The target is a DUF448 domain-containing protein from Solirubrobacterales.

Target sequence: MVVVARSPIRTCVGCRSTHPQNQLVRLAAHEGHVVPDPARALPGRGAYVCGAACLEQAVKRRALPRAFRQKVAIPVDLVESIG

Starting nanobody, numbered sequentially along the chain: QVQLQESGGGLVQPGGSLRLSCAASGFTHSKSAMYWVRQAPEKGLEWVSTILSSGRLIYYKDSVKGRFTVSRDNAKNTLYLQMNSLKPEDAAQYYCARYTNGPPYELYRGQGTQVTVSS

All structures and binding effects described here are computed, not measured.

## Mutant 1: Y99E

What Y99E produces is essentially unaltered predicted binding, so the starting design remains the parent. Glutamate at this CDR3 position rests against target Pro38, as tyrosine does, which may explain the tolerance.

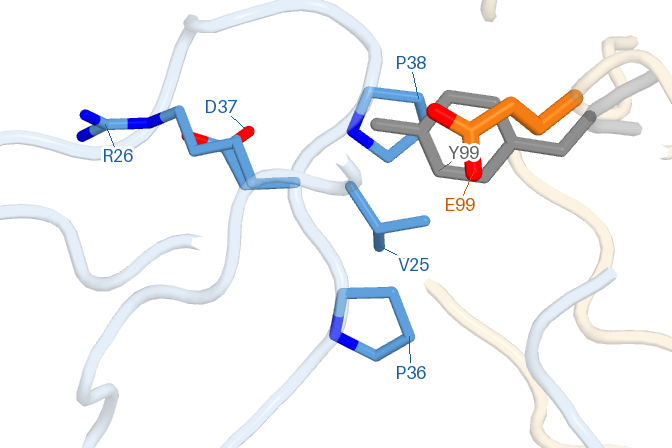
Y99E near target Pro36, Asp37 and Pro38, with the old side chain gray, the new one orange and target residues blue. The close-ups each come from a single predicted structure, whose polar contacts are dashed; the discussion ignores those that don't recur across predictions.

## Mutant 2: Y105F

In silico, Y105F should lower affinity. This CDR3 residue keeps its backbone hydrogen bond with target Asn22 and its packing against Gln23, Leu24 and Val25. Without the hydroxyl, it neither bonds to the backbone of target Cys50 nor packs there, suggesting that the hydroxyl anchors the ring.

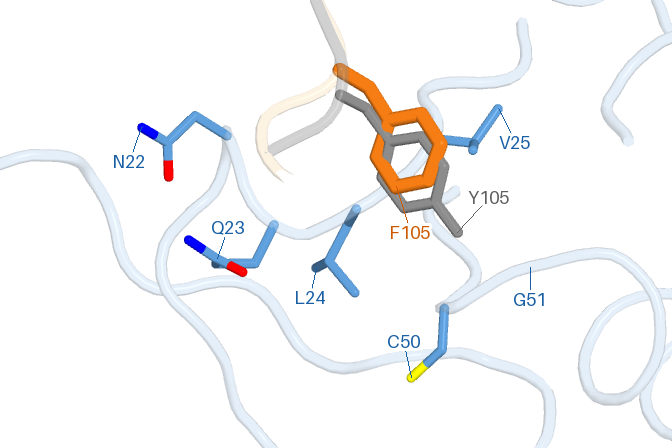
Y105F with target Asn22 to Val25, Cys50 and Gly51.

## Mutant 3: G102S

The predicted effect of G102S is an increase in binding, and this mutant becomes the parent. Neither residue makes a lasting contact with the target, so contacts do not explain the gain. Serine may restrain CDR3, since it allows fewer backbone shapes than glycine.

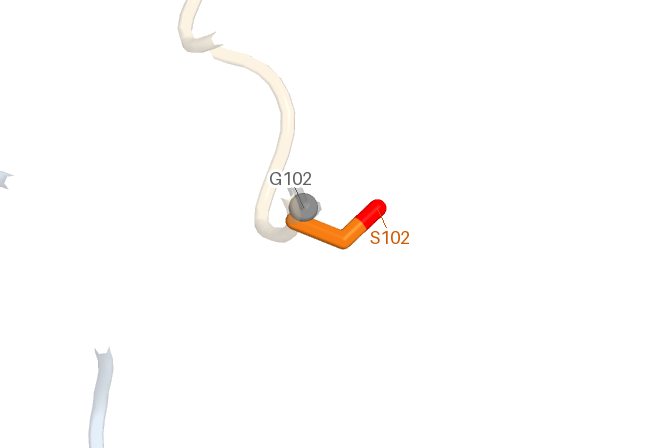
G102S, with no target residue near enough to draw.

## Mutant 4: S53G, L57S and T100G

The computed verdict on S53G, L57S and T100G together is reduced binding. In CDR2, Ser53 hydrogen-bonds to target Asp77, Glu80 and Ser81, whereas glycine keeps only a backbone bond to Ser81. Position 57 trades packing against target His33 and Pro75 for a hydrogen bond to Asp77, and CDR3 position 100 stays out of steady contact. Losing the Ser53 network is a plausible cause, though no change is isolated.

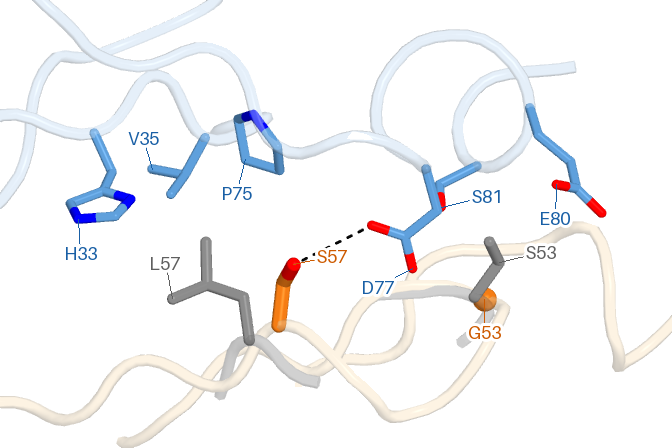
S53G and L57S with target His33, Pro75, Asp77, Glu80 and Ser81.

## Mutant 5: L52W, L57S and P103H

What L52W, L57S and P103H produce is much weaker predicted binding, and the mutant cannot be placed reliably on the target. In the parent's CDR2, Leu52 sits among target Pro36, Pro75, Asp77 and Ser81, and Leu57 meets target His33 and Pro75. CDR3 Pro103 lies against target Gln23. Tryptophan may overfill the space at 52, but any of the three could contribute.

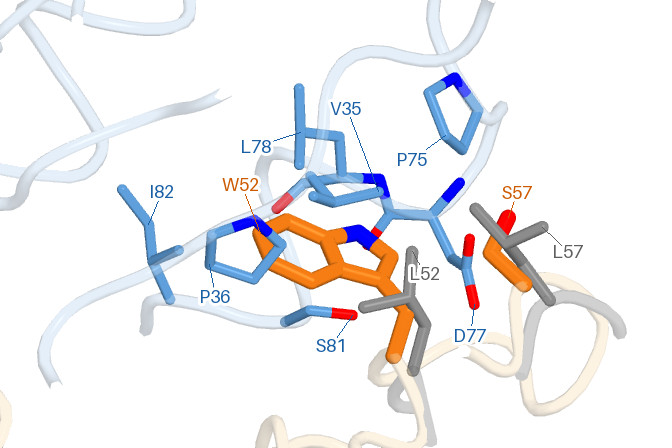
L52W and L57S laid onto the parent's pose, near target Pro36, Pro75, Asp77 and Ser81.

## Mutant 6: N101D

In silico, N101D should lower affinity sharply. CDR3 Asn101 only grazes target Ile82 and Gly83, and aspartate holds no steady contact. Elsewhere, binder Tyr59 loses its contacts with target Pro36 and Leu42, and binder Asp62 comes close to the like-charged target Glu31. The added charge may unsettle the fit, though the local contacts hardly explain so large a loss.

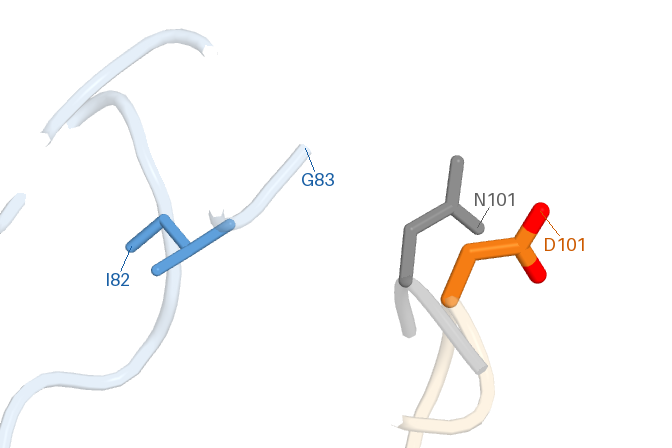
N101D beside target Ile82 and Gly83.

## Mutant 7: Y99T

For Y99T, the prediction is a large decrease in binding. Binder Tyr99 covers target Pro38 and Ala39 in this parent, while threonine reaches only Pro38. Since glutamate is tolerated in the starting design, threonine's short, branched shape may matter more than the missing ring.

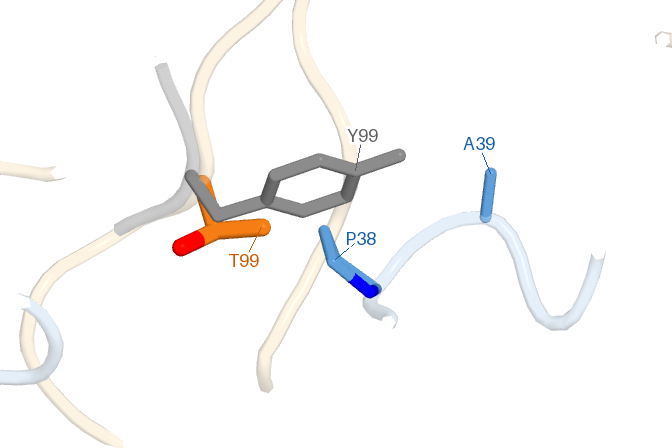
Y99T with target Pro38 and Ala39.

## Mutant 8: P103Y

The modelled verdict on P103Y is greatly reduced binding. Tyrosine still lies against target Gln23 and even adds a hydrogen bond to it. However, binder Ser53 lets go of target Glu80, and binder Tyr59 loses its bond to target Pro36. Proline's rigid backbone may be worth more than an extra local bond.

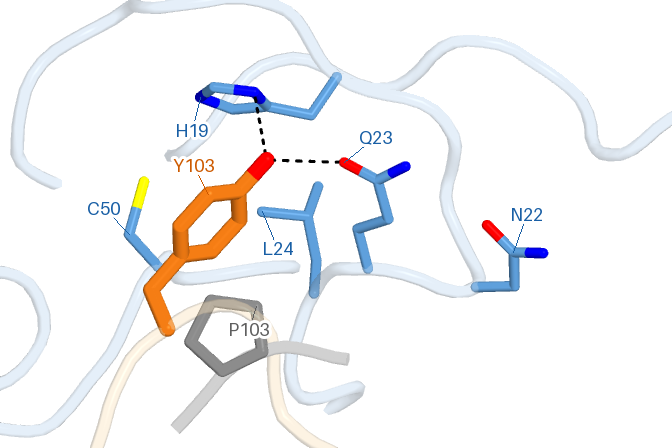
P103Y with target Asn22, Gln23 and Leu24.

## Mutant 9: S54Y

What S54Y produces in this parent is far weaker predicted binding. CDR2 Ser54 holds target Asp77 through both backbone and side chain, whereas tyrosine leans on target Glu80 instead. Neighbouring binder Ser53 also loses its bonds to Asp77, so the likely cost is the loop's release of that carboxylate.

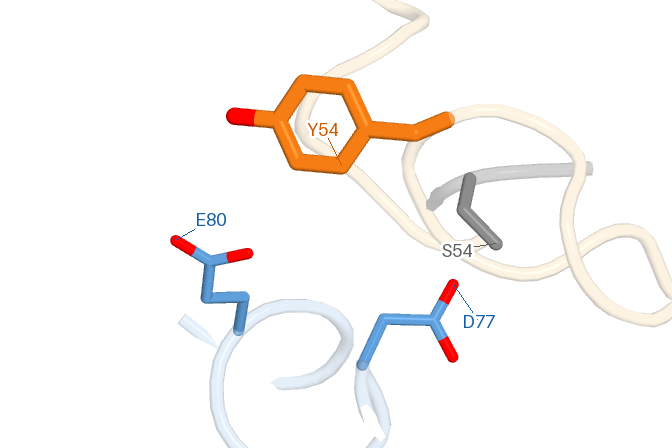
S54Y with target Asp77 and Glu80.

## Mutant 10: A33V, L52Y and N101Y

In silico, A33V, L52Y and N101Y should lower affinity severely, and no dependable bound arrangement emerges. In the parent, CDR1 Ala33 pairs backbone to backbone with target Ser81, which binder Leu52 also touches, while binder Asn101 skims the end of the target chain. All three replacements are larger, so crowding is plausible, but their effects cannot be separated.

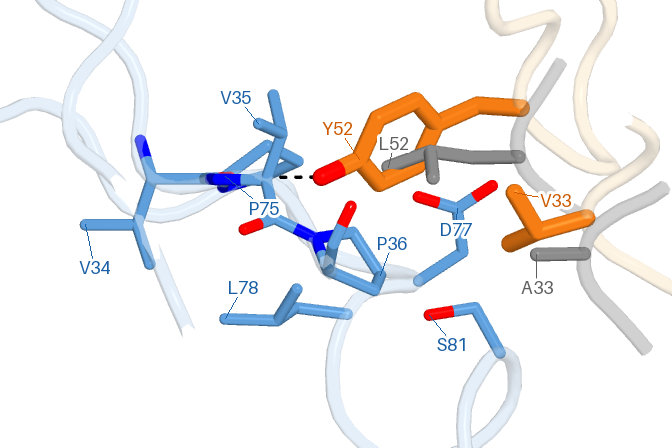
L52Y and A33V near target Pro36, Pro75, Asp77 and Ser81.

## Mutant 11: S32G, A33Y and S53L

The expected result of S32G, A33Y and S53L is a steep decrease in binding. Binder Tyr33 spreads over target Pro36, Pro38, Ser81 and Ile82 but forfeits the backbone bond with Ser81. Leucine at 53 keeps none of serine's hydrogen bonds, and position 32 stays marginal. Together, these suggest that extra packing cannot replace the polar network.

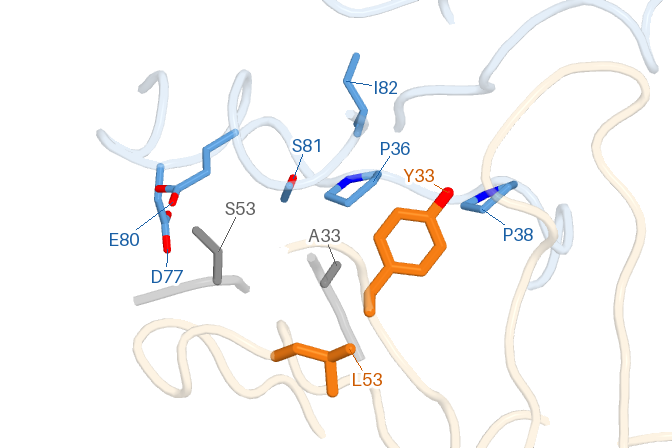
A33Y and S53L with target Pro36, Pro38, Asp77, Glu80 and Ser81.

## Mutant 12: P103N

The computed verdict on P103N is much reduced binding. Asparagine still meets target Gln23, but binder Ser54 stops packing against target Asp77, and binder Tyr59 loses target Pro36 and Leu42. These distant losses again suggest that proline helps set how the nanobody sits.

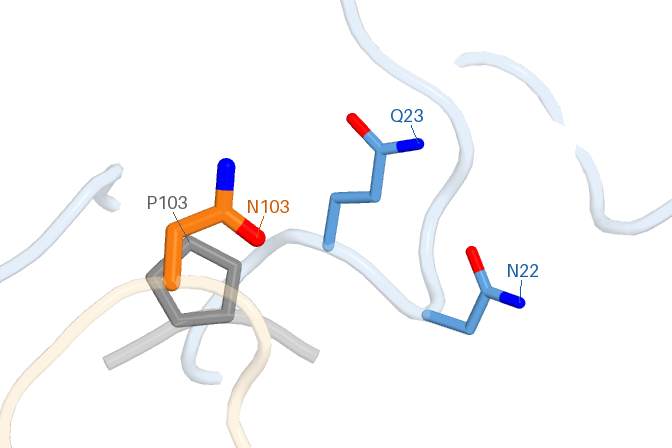
P103N beside target Asn22 and Gln23.

## Mutant 13: P103L

What P103L produces is far weaker modelled binding. Contact with target Gln23 survives, but binder Tyr105 loses its backbone bond with target Asn22. Aromatic, polar and aliphatic replacements all keep Gln23 and all fare badly, pointing to loop shape as proline's likely contribution.

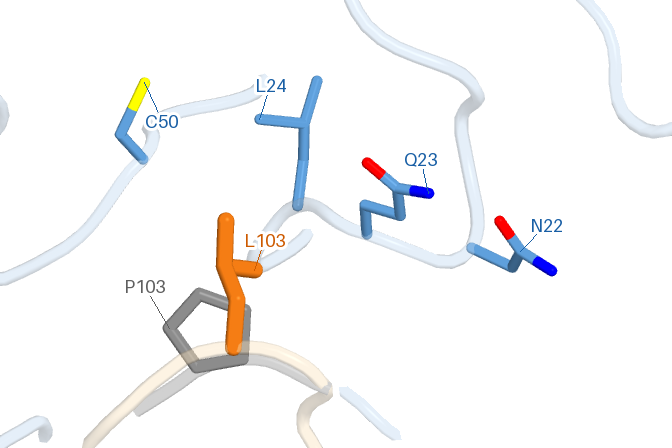
P103L with target Asn22, Gln23, Leu24 and Cys50.

## Mutant 14: Y59V

In silico, Y59V should raise affinity, and it joins G102S in the parent. Valine at this CDR2 position keeps the packing against target His30, Val35 and Leu42 while giving up a hydrogen bond to the Pro36 backbone. No new contact explains the gain, although a compact, strand-favoring side chain may suit this largely nonpolar patch.

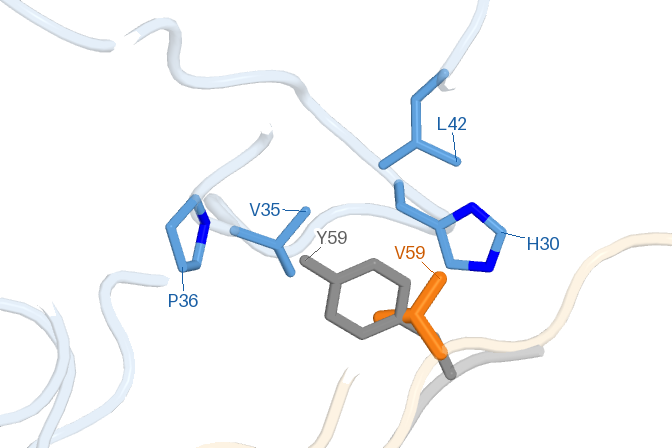
Y59V with target His30, Val35, Pro36 and Leu42.

## Mutant 15: H29F, S32L and L57I

For H29F, S32L and L57I, the prediction is an increase in binding, and all three pass into the parent. In CDR1, position 29 has no stable target contact before or after, while Leu32 brushes target Glu80 to Gly83 where serine brushes only Ser81. Binder Ile57 keeps leucine's contacts with target His33 and Pro75. These small differences single out no one change.

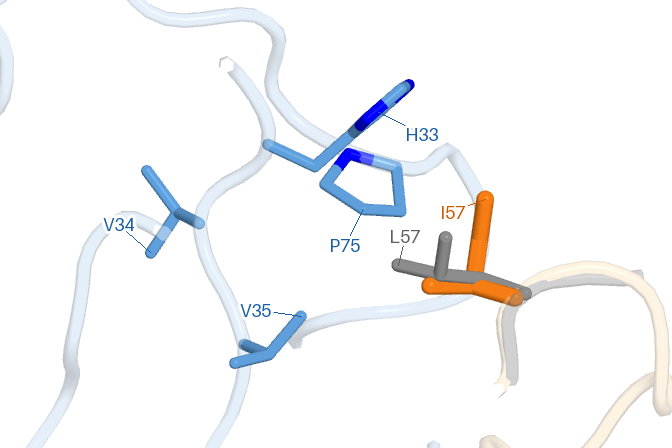
L57I with target His33, Val34, Val35 and Pro75.

## Mutant 16: S54Y

The predicted verdict on S54Y in the updated parent is essentially unchanged binding, so serine stays. Tyrosine loses the side-chain bond to target Asp77 but keeps the backbone bond and lies along target Val76, Asp77 and Glu80. The contrast with mutant 9 suggests that tyrosine is tolerated when the surrounding sequence lets CDR2 keep hold of Asp77.

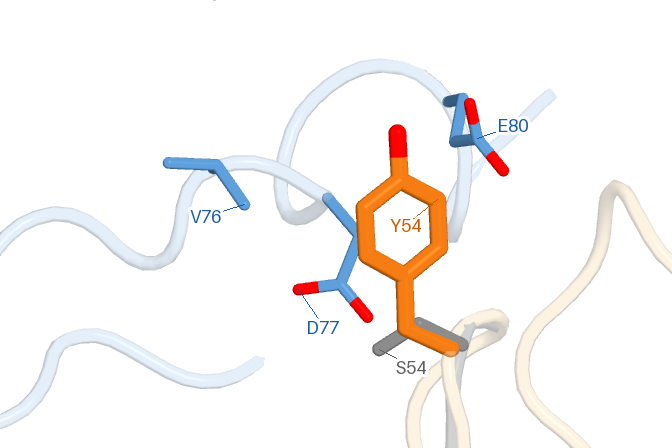
S54Y with target Val76, Asp77 and Glu80.

## The resulting design and the target's preferences

The best design is mutant 15, carrying H29F, S32L, L57I, Y59V and G102S. It is predicted to bind far better than the starting design, with a confidently modelled interface.

Final sequence: QVQLQESGGGLVQPGGSLRLSCAASGFTFSKLAMYWVRQAPEKGLEWVSTILSSGRIIVYKDSVKGRFTVSRDNAKNTLYLQMNSLKPEDAAQYYCARYTNSPPYELYRGQGTQVTVSS

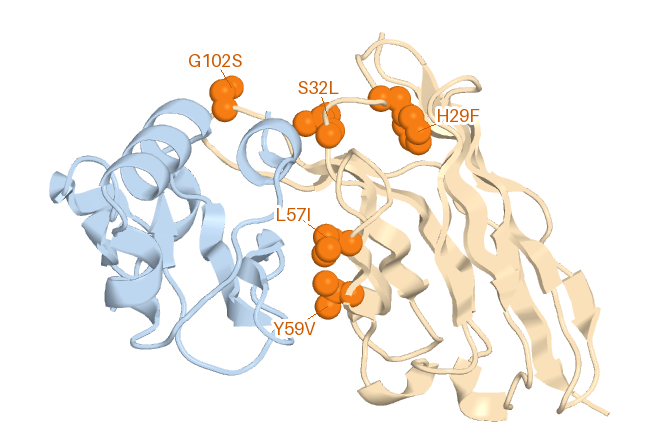
The final complex, with the target pale blue, the binder pale orange and side chains that differ from the start as orange spheres.

The predictions favor small binder residues facing target Asp77, Glu80 and Ser81: Ala33 for the backbone pairing, and Ser53 and Ser54 for hydrogen bonds. Combinations that add bulk at 33, 52 or 53 fare badly, and tolerance of tyrosine at 54 depends on the parent. Nearby, they favor aliphatic side chains, with Leu52 and Ile57 against target Pro75 and Val59 against target His30, Val35 and Leu42. Binder Tyr35, Trp47 and Lys65 add untested support, the last through a salt bridge to target Glu31.

In CDR3, the predictions favor Tyr99 over target Pro38 and Ala39, serine rather than glycine at 102, a rigid proline at 103, and Tyr105 with its hydroxyl on the backbone of target Cys50. They argue against threonine at 99, aspartate at 101 and replacing Pro103, even when the substitute adds a contact.